User: The target is a bacterial SnoaL-like domain protein: MTTATEYLDAFNNSFVNKDKSFIDAIMADNCMIHFTGLDETMTRQECLEWSETDFCAGCADYTIIQDTNDCIAGTHSAWGTSEDGDWRSKCFFFAKKTGGKITEWYVHARPIVD

The starting design is a 76-residue minibinder: SDPAAVKRFAKEIERALGEYVEEHPDHPELREAFDKAREAFDELRRAIDEDPDEVPEELLNEALQRLLEVWEVLQQ

Folding the sequences together gives this model.
Amino acid sequence: MTTATEYLDAFNNSFVNKDKSFIDAIMADNCMIHFTGLDETMTRQECLEWSETDFCAGCADYTIIQDTNDCIAGTHSAWGTSEDGDWRSKCFFFAKKTGGKITEWYVHARPIVD
Amino acid sequence: SDPAAVKRFAKEIERALGEYVEEHPDHPELREAFDKAREAFDELRRAIDEDPDEVPEELLNEALQRLLEVWEVLQQ
């Protein structure tokens, strides 16, 4: 069974390397990614392309509260760079999976400010 | 699941989503969905307080289902 940590590591590896192949391996054909704090929904293909942009640099600091055959849930940090400078967020996620592949991923990012 | 981590998750979700709901006062469907999620996480927290050795899986699943419904409203 692929663990919640392994799914999150796939995203981080794609961000660090600008290489969609890591998340390509863990997303179902009809996967949808929902970014509730940004009012955005991405199709599978849009997410693959997004992972290769310079926006996200990585994610880490996982706390896992659910890790079953059907779903995963928890928090992680994320960070990167935008036109307005460096950004950091605490992200809350819930994802559904079927046959070891993500079918829906919900994430709400809350900015970390000092 | 770690009971302390689940309680922290519930508190953080309530705070973050509550702030977001307050920023969108013209969205009564969002408020209603958030209130249901808050009630489910409160019940989960109370159950963990009564028996801190484990997380009641059915209550966690219910709370996560209500949270998913908040996110579904946000996508309308």
């Amino acid at each position: 069974m692929t663990t919640a940590t392994e799914y999150l590591d796939a995203f981080n590896n794609s961000f660090v390397n600008k290489d969609k192949s890591f998340i390509d391996a863990i997303m179902a054909d009809n996967c949808m990614i929902h970014f509730t704090g940004l009012d955005e929904t991405m199709t599978r293909q849009e997410c693959l392309e997004w992972s290769e942009t310079d926006f996200c640099a990585g994610c880490a600091d996982y706390t896992i509260i659910q890790d079953t055959n059907d779903c995963i849930a928890g928090t992680h940090s994320a960070w990167g760079t935008s036109e307005d400078g460096d950004w950091r967020s605490k992200c809350f996620f819930f994802a559904k999976k079927t046959g070891g592949k993500i079918t829906e991923w919900y994430v709400h990012a809350r900015p970390i400010v000092d | 699941s770690d009971p302390a981590a689940v309680k922290r998750f519930a508190k953080e979700i309530e705070r973050a989503l509550g702030e977001y709901v307050e920023e969108h006062p013209d969205h009564p469907e969002l408020r209603e969905a958030f209130d249901k999620a808050r009630e489910a996480f409160d019940e989960l927290r109370r159950a963990i307080d009564e028996d801190p050795d484990e997380v009641p899986e059915e209550l966690l699943n219910e709370a996560l289902q209500r949270l998913l419904e908040v996110w579904e409203v946000l996508q309308q």

How does it sit on the target?

Advisor: It lays two helices across a surface made mostly of strands. Helix 1 covers the target's Ile65, Phe92 and His108, while helix 3 runs from the target's Gln66 over Phe94 and Tyr106 to Thr36 and His34. The structures and binding changes discussed here all come from a model's predictions of each variant's interface, not from measurements.

User: The binder's Leu64, in helix 3, rests against the target's Gln66, Ala73 and Phe94. What does L64I do?

Advisor: It is predicted to impair binding. The design cannot be placed reliably, so its contacts are unknown. Isoleucine is the same size but branches nearer the backbone, which may suit both the helix and this patch less well.

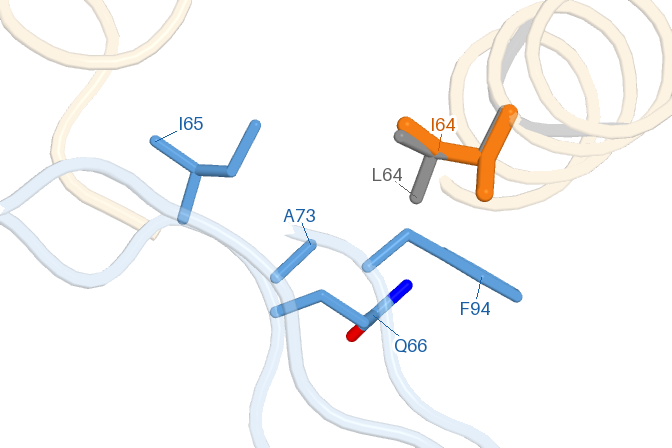
L64I overlaid on the incumbent's pose, with the old side chain gray, the new one orange and target residues Ile65, Gln66, Ala73 and Phe94 blue. Throughout, dashed lines are the polar contacts of just the one model drawn; the text goes by what most predictions agree on, which may be fewer bonds.

User: One turn along, Leu68 touches the target's Phe94 and Tyr106. What about L68V?

Advisor: This swap is also predicted to impair binding, and it leaves the pose uncertain. The shorter valine probably struggles to reach the two aromatic rings.

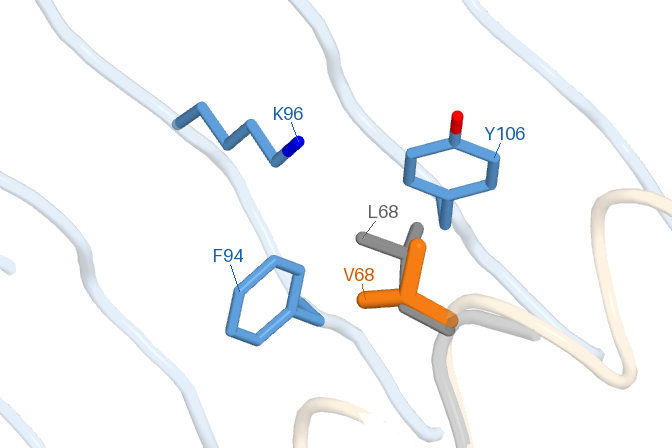
L68V overlaid on the incumbent's pose, beside target residues Phe94, Lys96 and Tyr106.

User: In helix 1, Ala16 lies against the target's Phe92. How does A16W fare?

Advisor: Predicted binding is about the same, so the starting design remains the incumbent, the best so far. Tryptophan keeps the contact with the target's Phe92 and reaches Lys90 and Arg110 too. The cost of accommodating the ring may cancel the added contact.

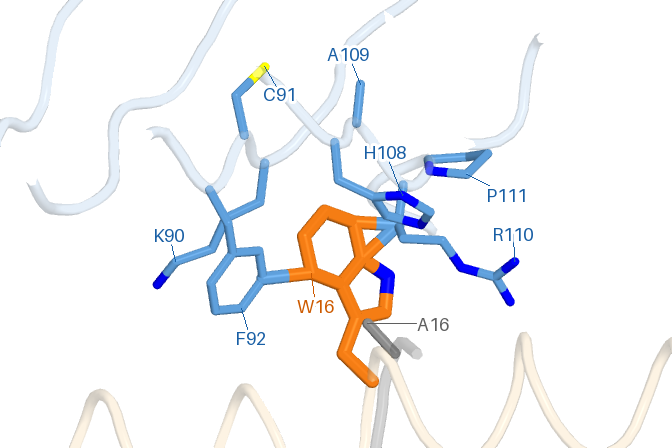
A16W among target residues including Lys90, Phe92, His108 and Arg110.

User: The binder's Glu12 also touches the target's Phe92. What happens with E12W?

Advisor: Tryptophan here is predicted to impair binding, and no dependable pose emerges. It may be too bulky, and the swap removes a negative charge near the target's positive Lys90 and Arg110.

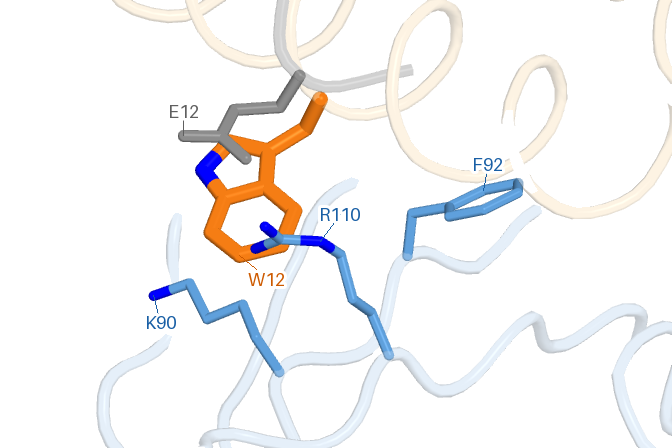
E12W with target residues Lys90, Phe92 and Arg110.

User: Back at Ala16, over the target's Phe92, what does A16L give?

Advisor: Leucine is predicted to impair binding, with the binder's placement left in doubt. Size alone cannot explain that, since the larger tryptophan is tolerated. Perhaps a flat ring fits where a branched chain does not.

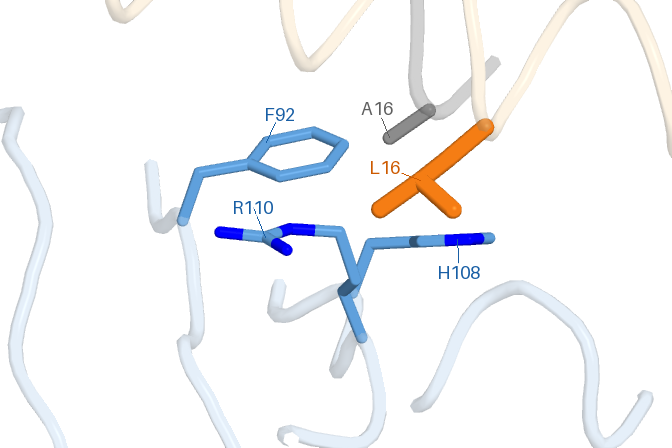
A16L with target residues Phe92, His108 and Arg110.

User: And A16I, at that same contact with the target's Phe92?

Advisor: It too is predicted to impair binding. There is no trustworthy structure to inspect, but the result fits the idea that branched aliphatic side chains sit poorly here. Isoleucine also favors a helix less than alanine does.

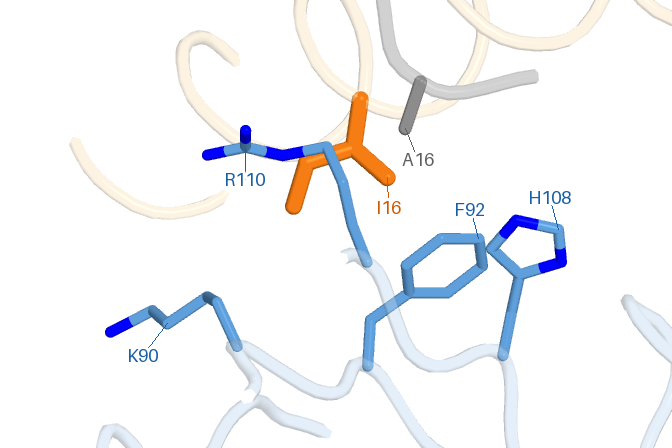
A16I with target residues Lys90, Phe92, His108 and Arg110.

User: Phe9, in helix 1, covers the target's Ile65, Gly74, Thr75 and Phe92. What about F9L?

Advisor: The swap is predicted to impair binding, and the new contacts cannot be read with confidence. Having no side chain, the target's Gly74 probably leaves a flat hollow that a ring fills better than leucine.

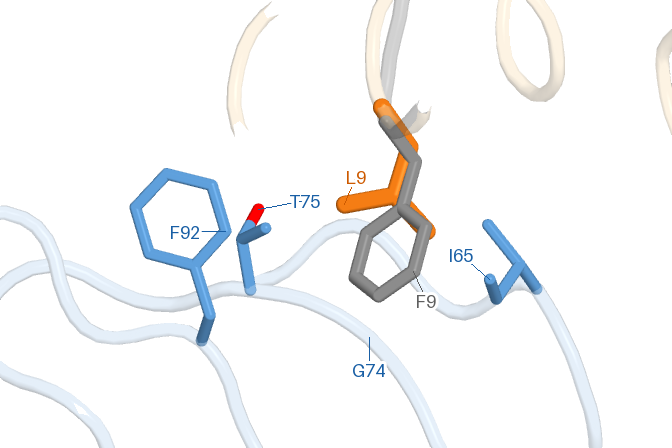
F9L overlaid on the incumbent's pose, near target residues Ile65, Gly74, Thr75 and Phe92.

User: Asn61, in helix 3, hydrogen-bonds to the target's Gln66. How does N61D do?

Advisor: Aspartate is predicted to impair binding, again without a reliable pose. It resembles asparagine in shape, but its charged side chain cannot donate a hydrogen bond, which may be what this pairing needs.

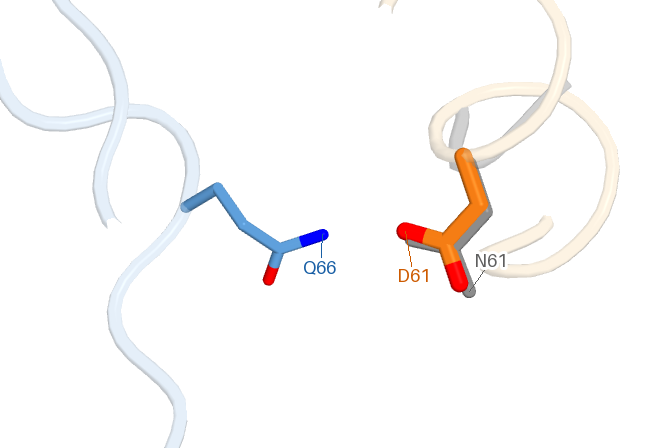
N61D overlaid on the incumbent's pose, next to the target's Gln66.

User: Near the end of helix 3, Leu74 leans on the target's Thr36. What does L74Q do?

Advisor: It is predicted to improve binding greatly, and this design becomes the incumbent. Gln74 still touches the target's Thr36 and adds a hydrogen bond to its backbone. Elsewhere, the binder's Ala16 meets the target's Arg110, while its Leu17 and Tyr20 lose contact with the target's His108. A longer, more flexible side chain may fit this polar edge better than leucine, though the hydrogen bond's own share is unclear.

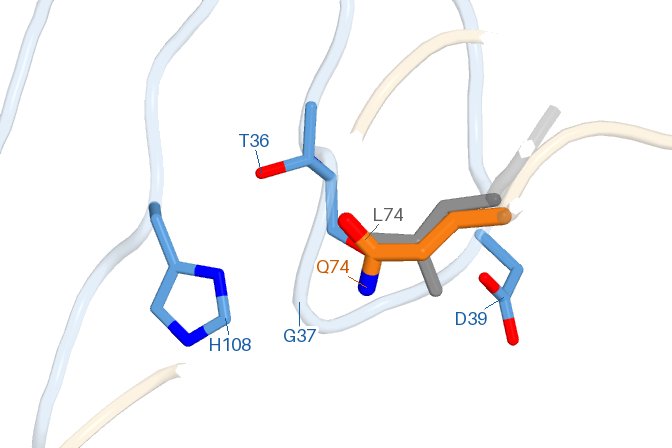
L74Q with target residues Thr36, Gly37, Asp39 and His108.

User: Ala5, early in helix 1, only grazes the target's Thr63 and Ile65. What about A5E?

Advisor: Glutamate is predicted to improve binding, so it joins Gln74 in the incumbent. It settles against the target's Thr63. Farther off, the binder's Tyr20 regains the target's His108, and its Glu72 forms a salt bridge with the target's Lys96. The gain could come from reach, from charge or from these distant adjustments.

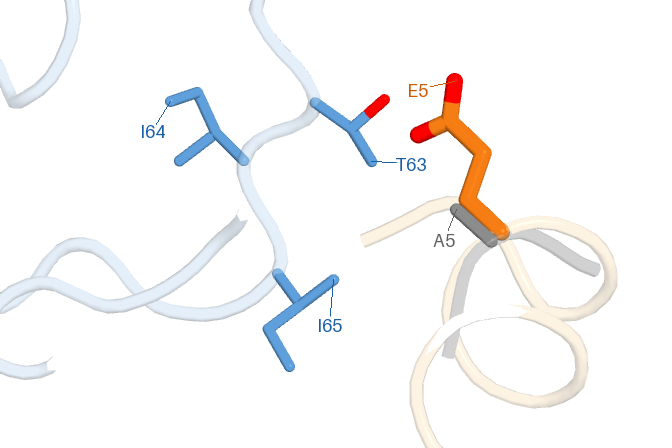
A5E with target residues Thr63, Ile64 and Ile65.

User: Phe9 still sits over the target's Ile65, Gly74, Thr75 and Phe92. How does F9W compare?

Advisor: It is predicted to impair binding. Tryptophan keeps those contacts and even hydrogen-bonds to the backbone of the target's Gly74. However, in helix 3, Leu68 loses the target's Phe94 and Trp71 loses the target's Phe93. The larger ring may nudge the neighboring helix out of place.

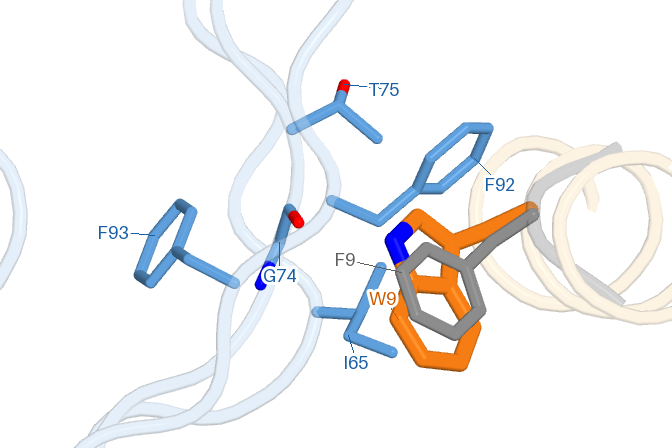
F9W with target residues Ile65, Gly74, Thr75, Phe92 and Phe93.

User: In the incumbent, Leu68 contacts the target's Phe94, Lys96 and Tyr106. What happens with L68S?

Advisor: Serine is predicted to impair binding severely. Of those target residues, it touches only Phe94. Together with the valine result, this suggests that the position needs a hydrophobic side chain long enough to span the patch.

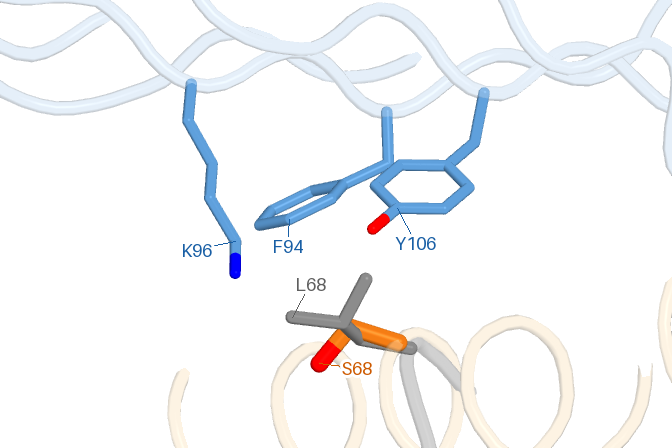
L68S with target residues Phe94, Lys96 and Tyr106.

User: Ile13, in helix 1, presses against the target's Phe92. And I13M?

Advisor: The prediction shows little change in binding, so Ile13 stays. Methionine holds the target's Phe92 and extends to His108. Either hydrophobic side chain seems to cover the phenyl ring adequately, with little to gain from extra reach.

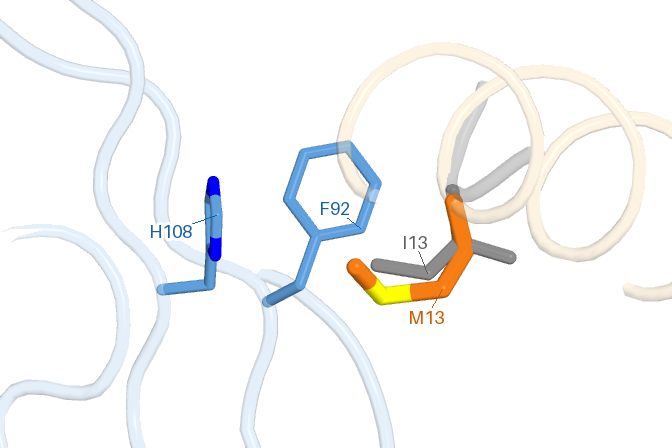
I13M with target residues Phe92 and His108.

User: Trp71, in helix 3, now hydrogen-bonds to the target's Thr36 and lies against that residue, Phe93, Phe94, Tyr106 and His108. What does W71F do?

Advisor: This swap is predicted to improve binding by a wide margin, and the new incumbent carries it along with Glu5 and Gln74. Phe71 gives up the hydrogen bond and the target's Phe93 but keeps the other contacts. The binder's Ala16 and Leu17 now touch the target's Phe92 and His108, respectively. Its Gln74 gains a hydrogen bond to the target's Thr36, while its Tyr20 loses one to the target's Asp39. The smaller ring plausibly lets both helices seat more comfortably.

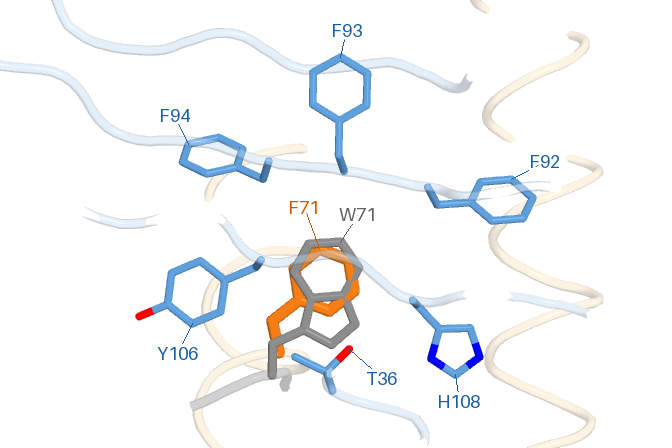
W71F with target residues Thr36, Phe92, Phe93, Phe94, Tyr106 and His108.

User: The binder's Glu5 rests on the target's Thr63. What about E5Q?

Advisor: It is predicted to impair binding sharply, although glutamine keeps that contact. The binder's Glu12 shifts its salt bridge from the target's Lys90 to Arg110, and the binder's Arg8 loses its hydrogen bond to the target's Thr63 and its closeness to Lys90. New contacts from the binder's Leu17 and Tyr20 to the target's Phe92 and Asp39 do not compensate. Since glutamate outperforms both alanine and glutamine, its charge probably matters, perhaps by organizing the charged side chains along helix 1.

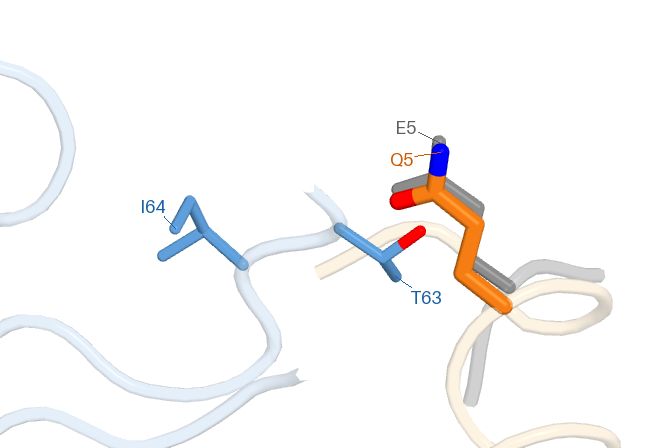
E5Q with target residues Thr63 and Ile64.

User: Returning to Ile13 and its contact with the target's Phe92, how does I13L fare?

Advisor: Binding is predicted to stay much the same, and the incumbent stands. Leucine also touches the target's Phe92, so this position appears tolerant of hydrophobic shape. The binder's Arg8 again parts from the target's Thr63 and Lys90, which suggests that this shift alone does not explain E5Q.

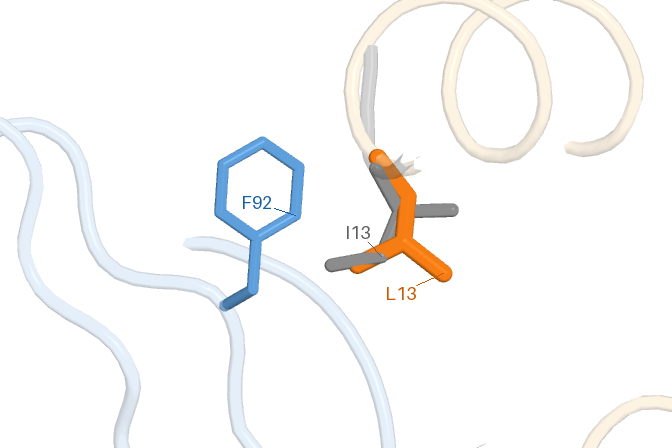
I13L beside the target's Phe92.

User: Glu72, in helix 3, forms a salt bridge with the target's Lys96 and touches its Tyr106. What does E72L give?

Advisor: Leucine is predicted to impair binding. It stays against the target's Tyr106 but cannot pair with Lys96, which is the likeliest cost. The binder's Gln74 also loses its bond to the backbone of the target's Thr36, and the binder's Arg8 its bond to the target's Thr63.

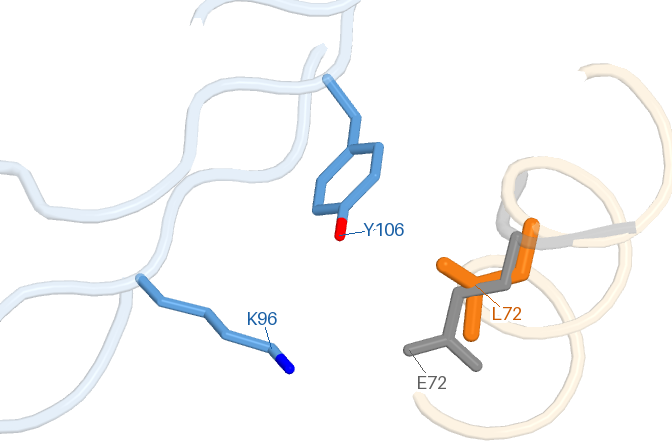
E72L with target residues Lys96 and Tyr106.

User: The binder's Gln74 lies against the target's Thr36, hydrogen-bonding to its backbone and side chain and to the target's His108. What about Q74M?

Advisor: Predicted binding is essentially unchanged, so Gln74 is kept. Methionine touches the target's Thr36 without any of those hydrogen bonds, and the binder's Arg8 and Arg15 are no longer close to the target's like-charged Lys90 and Arg110. Reduced repulsion may offset the lost bonds, or a long, flexible shape may matter more here than polarity.

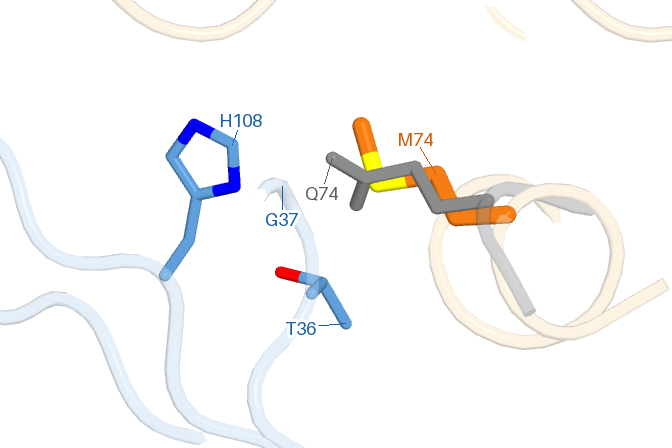
Q74M with target residues Thr36, Gly37 and His108.

User: Which design ranks highest overall?

Advisor: The one carrying A5E, W71F and L74Q, which together are predicted to improve binding greatly over the start: SDPAEVKRFAKEIERALGEYVEEHPDHPELREAFDKAREAFDELRRAIDEDPDEVPEELLNEALQRLLEVFEVQQQ

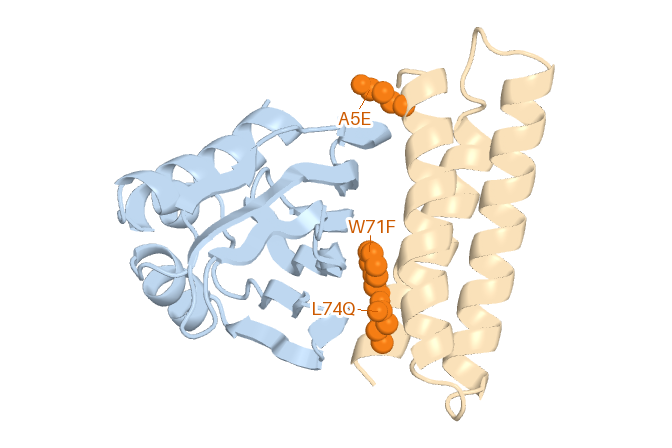
The whole final complex, with the target pale blue, the binder pale orange and the side chains changed by A5E, W71F and L74Q as orange spheres.

User: What does this target want from a binder?

Advisor: The predictions favor a closely fitted hydrophobic core over the target's Ile65, Phe92, Phe94 and Tyr106. On the binder, that means phenylalanine at 9 and 71, leucine at 64 and 68, and isoleucine, leucine or methionine at 13. Alanine suffices at 16.

Around that core, they favor glutamate at 5 near the target's Thr63, and glutamates at 12 and 72 facing the target's Lys90 and Lys96. Asparagine at 61 suits the target's Gln66, and a long, flexible glutamine or methionine at 74 suits the target's Thr36.

They argue against shortening the binder's Leu68, placing isoleucine at 64, leucine or isoleucine at 16, leucine at 9 or aspartate at 61, and trading those glutamates for uncharged residues. They also discourage adding bulk just to gain contacts: at both 9 and 71, tryptophan makes an extra hydrogen bond, yet phenylalanine gives the better predicted binding.